Fitting a nanobody to a resolvase-type catalytic domain

This site poses a problem of mixed chemistry. Aromatic and aliphatic side chains lie across its strands, loops and a helical edge, with acidic residues close by. A binder has to cover the oily parts without shutting carboxylates or backbone groups away from their hydrogen-bonding partners. The target is a resolvase/invertase-type recombinase catalytic domain-containing protein from Rhodobacterales, possibly one domain of a longer chain, and the binder is a 115-residue nanobody.

Target sequence: MSIIWGYILEAPGRPPLAKQREVMRALGVDMSEFGTCWHDKITKGSTRPRSQLTGRNDLLLAVMEGDKVVIAAPLCLGLSERDAAWLLAELAERKVEVTVNGDLDTIKPGDDHSDMLRRVASAHNVHHVRVAKAKARAKSK

Starting nanobody: EVQLVESGGGLVQAGESLRLSCAASGSTSGAYMEGWYRQPPGKQREGVAAIITKDLIRYAESVKGRFAISKANAKNTVYLQMNSLRPEDTAVYYCKVRARDRTYWGQGTQVTVSS

Folding the sequences together gives this model.
Amino acid sequence: MSIIWGYILEAPGRPPLAKQREVMRALGVDMSEFGTCWHDKITKGSTRPRSQLTGRNDLLLAVMEGDKVVIAAPLCLGLSERDAAWLLAELAERKVEVTVNGDLDTIKPGDDHSDMLRRVASAHNVHHVRVAKAKARAKSK
Amino acid sequence: EVQLVESGGGLVQAGESLRLSCAASGSTSGAYMEGWYRQPPGKQREGVAAIITKDLIRYAESVKGRFAISKANAKNTVYLQMNSLRPEDTAVYYCKVRARDRTYWGQGTQVTVSS
Repeated sequence: MSIIWGYILEAPGRPPLAKQREVMRALGVDMSEFGTCWHDKITKGSTRPRSQLTGRNDLLLAVMEGDKVVIAAPLCLGLSERDAAWLLAELAERKVEVTVNGDLDTIKPGDDHSDMLRRVASAHNVHHVRVAKAKARAKSK
Repeated sequence: EVQLVESGGGLVQAGESLRLSCAASGSTSGAYMEGWYRQPPGKQREGVAAIITKDLIRYAESVKGRFAISKANAKNTVYLQMNSLRPEDTAVYYCKVRARDRTYWGQGTQVTVSS
């Protein structure tokens, strides 16, 4: 019988913790203490996501072939487009199903990742544009 | 089918140590979590320590550095070493094993820490 794992990433531009938890419960993740949900919180940007996202690393150690992973939104896969693509590749290698509830989409082992990678790229581009606009406004004063 | 039996609880003074044992009566080879929970007086049951798939160990923040979980696979037994005990550690301690098709609980063992 497969296990449904969750991963919550709290970081700028990602959905609030309460919203991410709502997605996890709705999709059958055990949200109890020591359940099946892993969690990272990043308050500043990082160039070393693979060493700093220790909850995500624990997820990768825990999953087995045939398990399922729930992510609340495309931006919650990683801290950058490249980082998110890396996670998707690692989960594919482990033959786990991935659901990203932003679109209620599921990627089964062996499925093509192109649609999800496009959504990840779009989400990071929107985020970067918002950050750039905020910085421009701060400087124009 | 697996039965879990806790032992090692008791009454101790603050600063002392106890070692809890959880013996399983069957194979836990399909388990992805083996751990300890506690229910303090008048409170909900809370997680203390767990061994999760492939020997990943997690602790509640309130017990880090004082408690250590371990497993003796040859004995099908999970241990909780509790050092530097405090009155707030007073609780009924439960062993839990989650396998892929069901969850097993022990009946609990009382730990009481007096000041």

Every structure and binding outcome described here is computed, not measured. Residues are numbered sequentially along each chain, without an antibody numbering scheme.

In the starting model, the binder's CDR1 residue Y32 rests on target I3 and T36. Framework Y37 and G47 hydrogen-bond to target E33, while CDR2 spreads over target F34, W38 and the helical residues D58, L61 and A62. From CDR3, R98 and R100 form salt bridges with target D30 and D67, respectively. This design is the current lead as the rounds begin.

Round 1. With A50I and R58W in CDR2, the variant comes out behind in the prediction. In the lead, both binder residues lie against target F34, and R58 also covers target W38. The variant has no reliable docked position. Enlarging two side chains beside the same ring may crowd it, though neither replacement can be singled out.

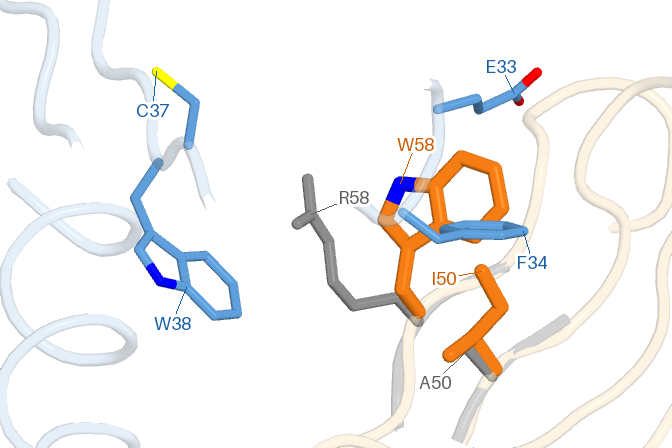
R58W and A50I are laid onto the earlier pose near target E33, F34, C37 and W38, with old side chains gray, new ones orange and target residues blue. Dashes in these pictures mark polar contacts in a single prediction; the discussion ignores those that don't recur across predictions.

Round 2. Y32E in CDR1 and R100E in CDR3 are together predicted to be deleterious. Binder Y32 and R100 both cover target I3, and R100 also reaches target M64 and pairs with D67. The variant cannot be placed with confidence, plausibly because it brings two carboxylates toward a hydrophobic patch with an acidic neighbour.

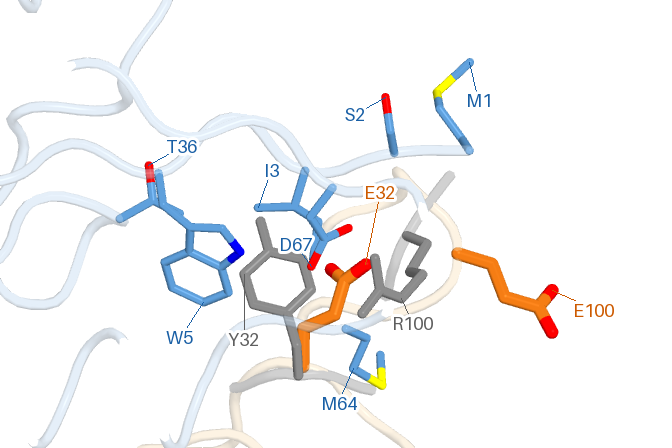
R100E and Y32E are overlaid on the earlier pose, with target I3, T36, M64 and D67 among the residues drawn.

Round 3. The pair Y32M and I52L underperforms in silico. The original binder side chains pack on the target's strand region, Y32 against I3 and T36, and CDR2 residue I52 against W38. Both replacements are hydrophobic, yet no dependable complex emerges. Shape may matter as much as oiliness here, since leucine branches differently from isoleucine and methionine lacks a flat ring.

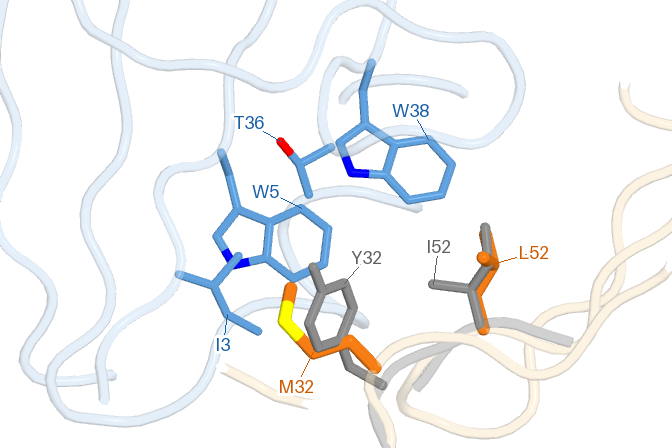
Y32M and I52L appear on the earlier pose beside target I3, W5, T36 and W38.

Round 4. When CDR2 takes L56Y and R58I, predicted affinity decreases. In the lead, binder L56 and R58 share target W38, with L56 also touching target D58 and R58 touching target F34. The new pair alters both contacts with the indole at once, and the binding arrangement becomes uncertain.

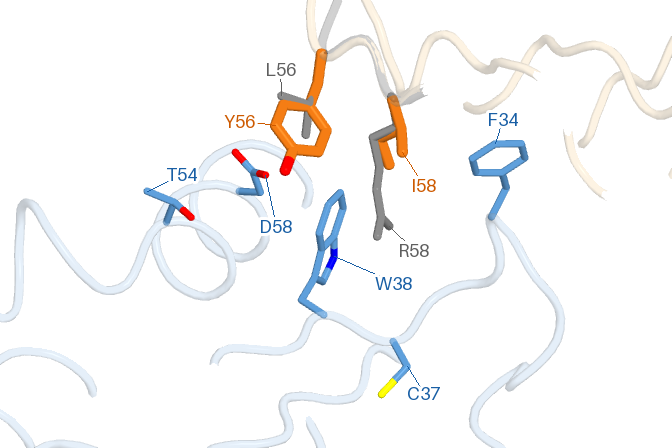
R58I and L56Y are superimposed on the earlier pose near target F34, W38 and D58.

Round 5. L56M combined with R58I also comes out behind in the prediction. Methionine is a milder substitute than tyrosine for the leucine on target W38 and D58, but again no trustworthy pose results. Suspicion falls on the shared R58I, whose branched side chain may fit poorly against target F34 and W38, although it is never tested alone.

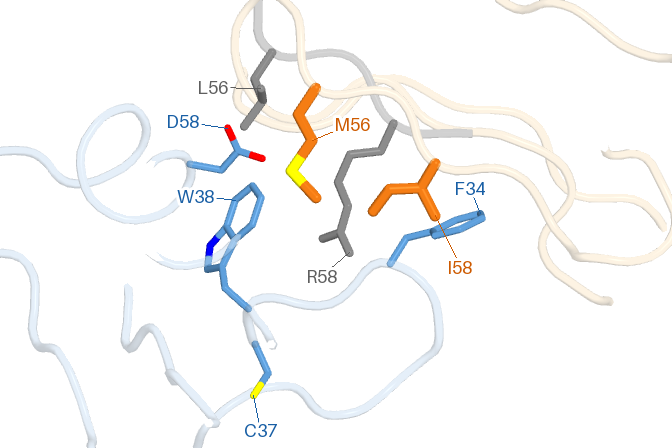
L56M and R58I are shown with target F34, C37, W38 and D58.

Round 6. The single CDR2 replacement Y59F is predicted to be neutral. Binder position 59 only grazes target F34 with either ring, so the hydroxyl appears to contribute little. The lead keeps its tyrosine.

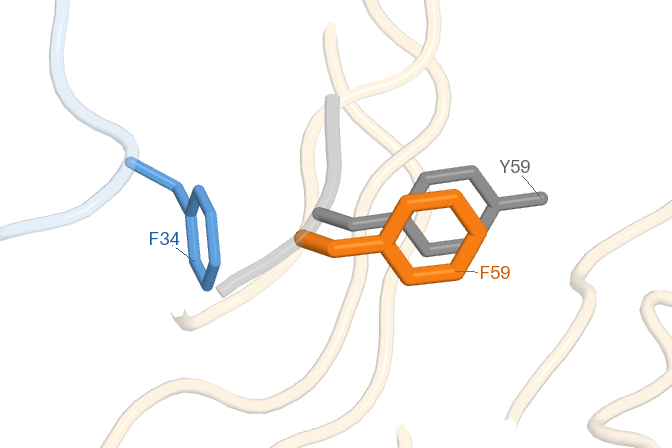
Y59F is shown next to target F34.

Round 7. K54I, also in CDR2, leaves predicted affinity about the same. The lysine hydrogen-bonds to the backbone of target L61, whereas isoleucine makes no lasting contact. That bond seems dispensable, perhaps because water can satisfy an exposed backbone group equally well. The replacement is not kept.

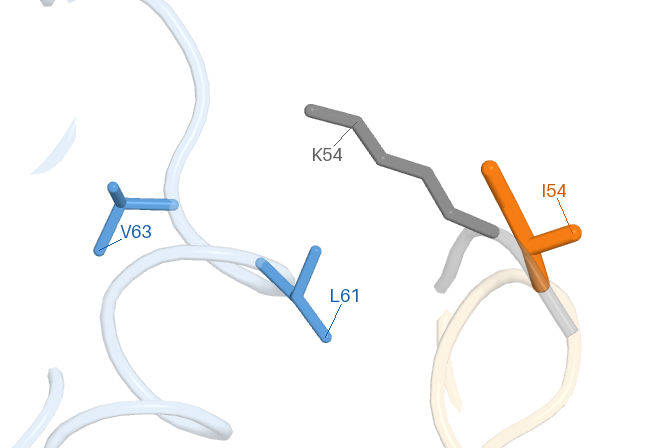
K54I is drawn with target L61 and V63.

Round 8. L56N performs on a par with the current lead in silico. Asparagine preserves the leucine's packing on target W38 and D58 and adds a hydrogen bond to that aspartate, while binder R58 gains one to the backbone of target C37. The new bonds may only repay the cost of removing water from polar groups. L56 stays.

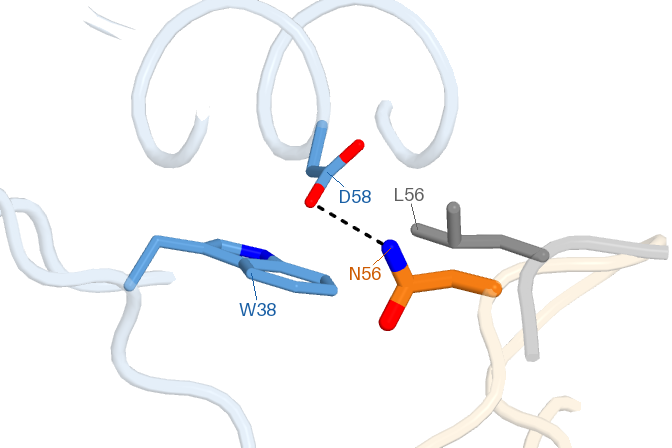
L56N is shown beside target W38 and D58.

Round 9. For Y32D with K54N, predicted affinity decreases. The pair removes the ring on target I3 and T36 and the lysine bonded to target L61, and the complex is no longer modelled convincingly. Since binder K54 could be replaced in round 7, the likelier cause is a short, charged aspartate facing a hydrophobic surface.

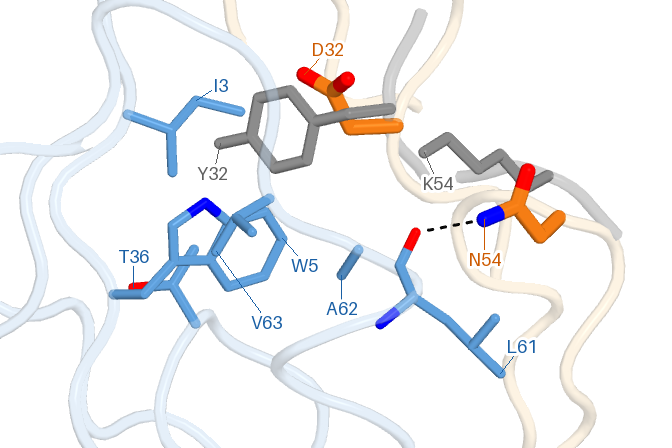
Y32D and K54N are shown among target I3, W5, T36, L61, A62 and V63.

Round 10. The variant carrying Y32T and R58F underperforms in silico. Threonine offers less reach toward target I3 and T36 than tyrosine, and phenylalanine puts a rigid ring where a flexible arginine lay on target F34 and W38. Either could be responsible, and there is no credible pose to distinguish them.

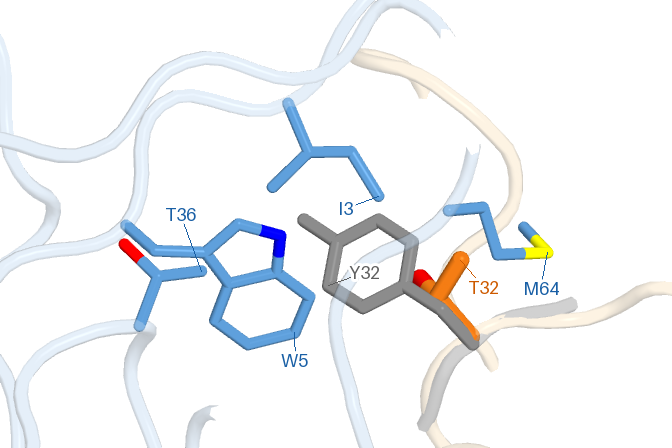
Y32T is placed on the earlier pose near target I3, W5, T36 and M64.

Round 11. Making R98V and R100T together in CDR3 is predicted to be deleterious. The shorter, neutral side chains cannot reproduce the salt bridges to target D30 and D67, and R100's cover of target I3 and M64 is given up too. Docking becomes unreliable, but the paired change cannot show whether each arginine matters individually.

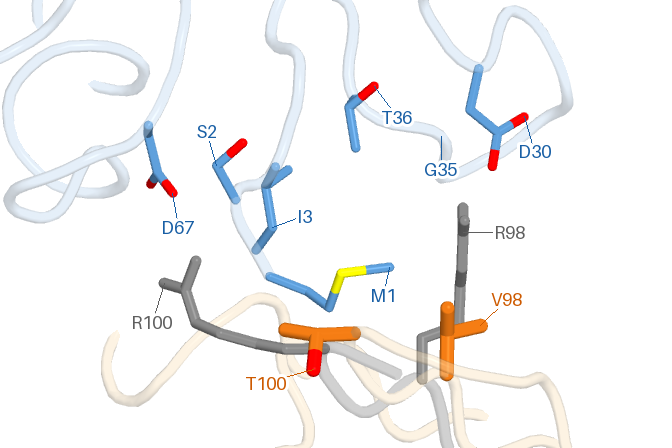
R100T and R98V are shown with target residues including I3, D30, T36 and D67.

Round 12. Y32F plus R58T comes out behind in the prediction. Phenylalanine retains the ring that sat on target I3 and T36, yet the variant finds no well-defined position. Threonine is the more drastic change and may cover target F34 and W38 poorly, although a role for the tyrosine hydroxyl cannot be excluded.

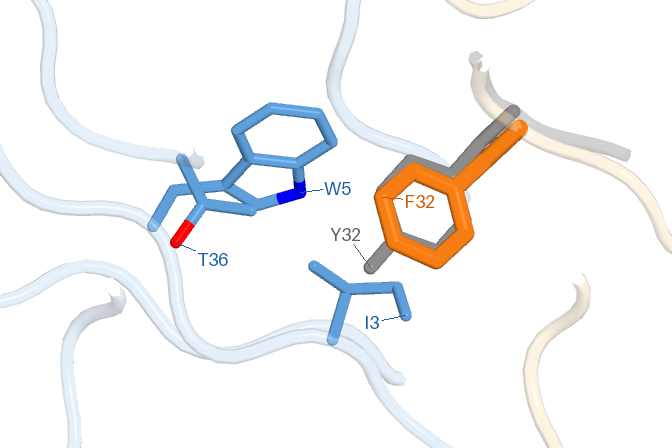
Y32F is drawn beside target I3, W5 and T36.

Round 13. With M33Y in CDR1 and L56W in CDR2, predicted affinity decreases. In the lead, binder M33 merely brushes target F34, and L56 fits against target W38 and D58. The two large rings may need more room than is available, though the model is too uncertain to locate any clash.

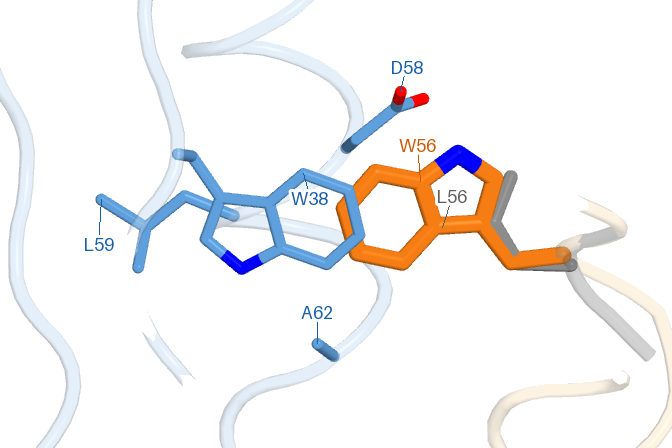
L56W is overlaid on the earlier pose with target W38, D58, L59 and A62.

Round 14. The CDR2 combination A50I and K54F is predicted to be neutral. Isoleucine sits on target F34 as alanine did, while phenylalanine trades the hydrogen bond to target L61 for a glancing touch. Binder Y32 gains target W5, but binder T53, R58 and R100 lose their packing on target A62, F34 and I3, respectively. Tolerance of A50I here points toward R58W, or the combination, as the trouble in round 1. The starting design remains the lead.

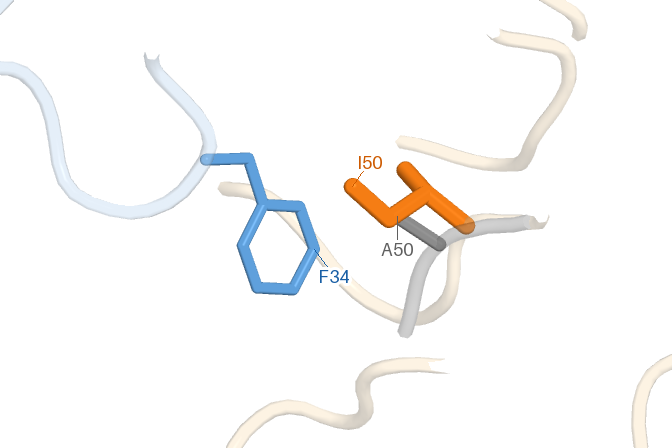
A50I is shown against target F34.

Round 15. R100G in CDR3 outperforms the current lead in silico and is carried forward. The arginine's packing on target I3 and M64 and its salt bridge to D67 disappear, leaving a glycine that just skims target M1. Elsewhere, binder I52 gains contact with target W5. The contacts alone do not explain the result; glycine may relieve crowding or let the loop settle more comfortably.

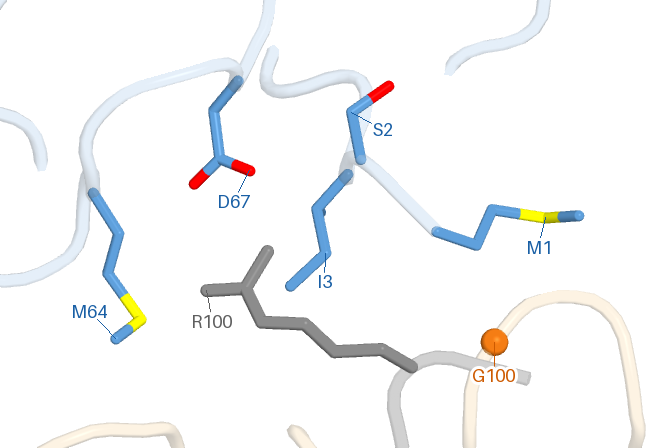
R100G is shown with target M1, S2, I3, M64 and D67.

Round 16. Adding Y32R and R58Q, predicted affinity increases, and this variant becomes the current lead. Where tyrosine touched target I3 and T36, arginine packs on I3 and M64 and forms a salt bridge with D67, taking over the former partners of binder R100. Its long chain and charged tip plausibly suit a hydrophobic patch that ends in an acid. Glutamine keeps the old contacts with target F34 and W38.

The pose also shifts, bringing binder M33 onto target I3, W5 and T36. Binder Y37 loses its hydrogen bond to the backbone of target E33, and I52 leaves target W38. The credit belongs to the pair, which is tested only with G100 in place.

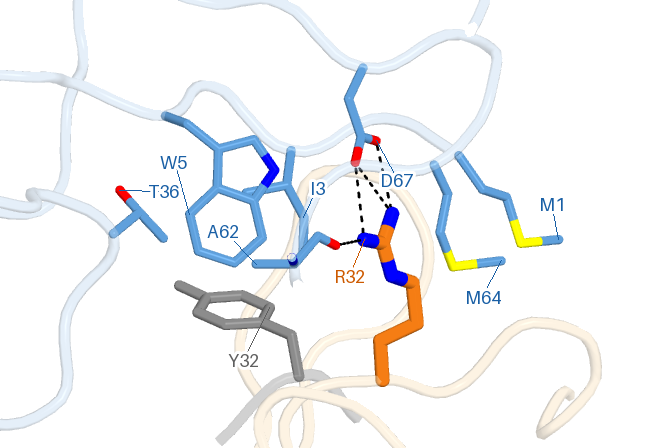
Y32R is shown with target residues including I3, T36, M64 and D67.

Round 17. The CDR3 replacements D101Q and T103V are predicted to be beneficial, and both join the lead. The aspartate had no stable contact, whereas glutamine packs on target I4 and hydrogen-bonds to the backbones of target I4 and G28. Binder R98 also gains packing on target I3, D30 and T36. Position 103 makes no persistent contact before or after, so the longer, neutral amide is the likelier contributor, though it is not isolated.

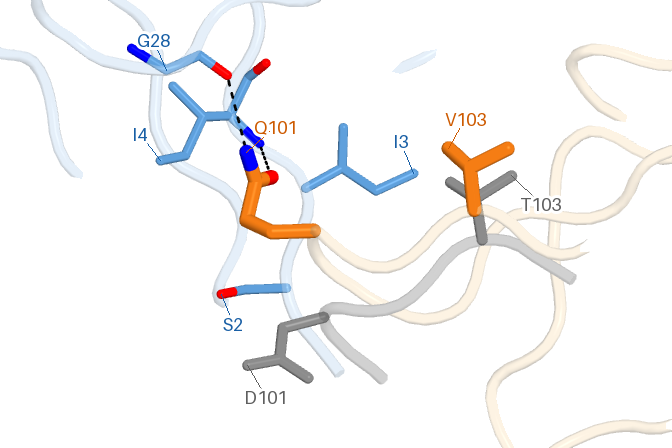
D101Q and T103V are shown with target S2, I3, I4 and G28.

Round 18. M33I in CDR1 with A99V in CDR3 draws level with the current lead in the prediction. Isoleucine holds on to target I3 and W5 but loses the methionine's contact with T36, while valine turns alanine's faint touch on target M1 into packing. The loss and gain may offset each other, and neither replacement is kept.

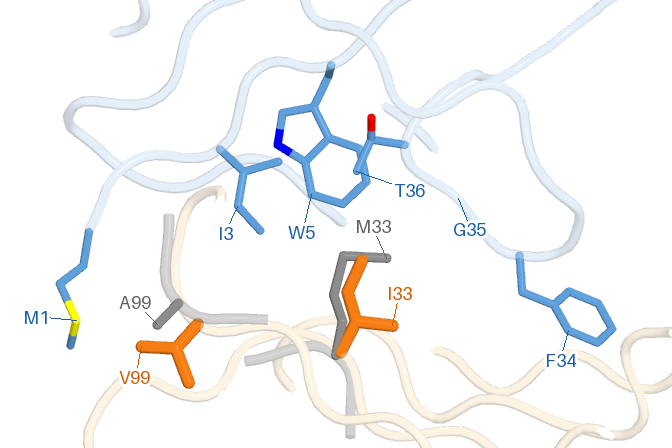
M33I and A99V are drawn with target residues including M1, I3, W5 and T36.

The best design overall is the one from round 17, carrying Y32R, R58Q, R100G, D101Q and T103V. It comes out far ahead of the start in the prediction, and its interface is modelled with confidence.

Final nanobody: EVQLVESGGGLVQAGESLRLSCAASGSTSGARMEGWYRQPPGKQREGVAAIITKDLIQYAESVKGRFAISKANAKNTVYLQMNSLRPEDTAVYYCKVRAGQRVYWGQGTQVTVSS

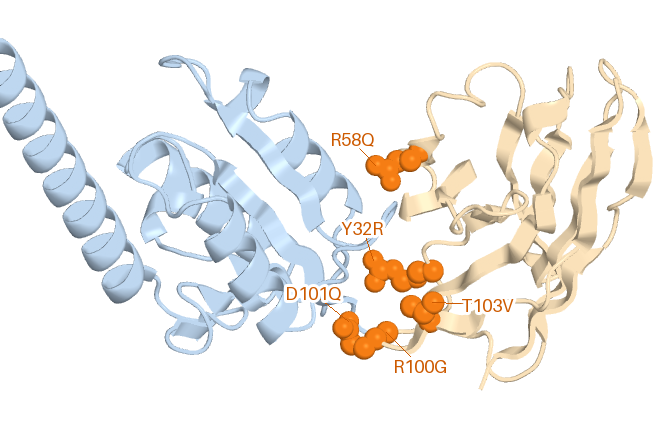
The whole final complex is shown with the target pale blue, the binder pale orange and the side chains that differ from the start as orange spheres.

For this target, the predictions favor a hydrophobic centre with long polar side chains around it. Binder M33 covers target I3, W5 and T36, and I52 spans target W5, W38 and A62 in the final model. Binder Y37, A50 and Q58 surround target F34, T53 rests on target A62, and L56 lies on target W38 and D58. Framework Y37 and G47 both hydrogen-bond to target E33 in that model.

Around this centre, the predictions favor arginines at binder positions 32 and 98, which lay their chains on target I3 and pair their tips with target D67 and D30, respectively. R32 also bonds to the backbone of target A62. Glycine suits binder position 100, and a neutral amide at 101 can reach the backbone of target I4 and G28. Binder positions 50, 54 and 59 tolerate some variation without predicted gain.

The choices to avoid are less certain, because every losing variant carries two replacements. The predictions disfavor designs with an acid at binder position 32, large rings at 56, aromatic or beta-branched residues at 58, or both CDR3 arginines removed together. They favor side chains whose shape and reach match the surface over simply adding bulk or hydrogen bonds.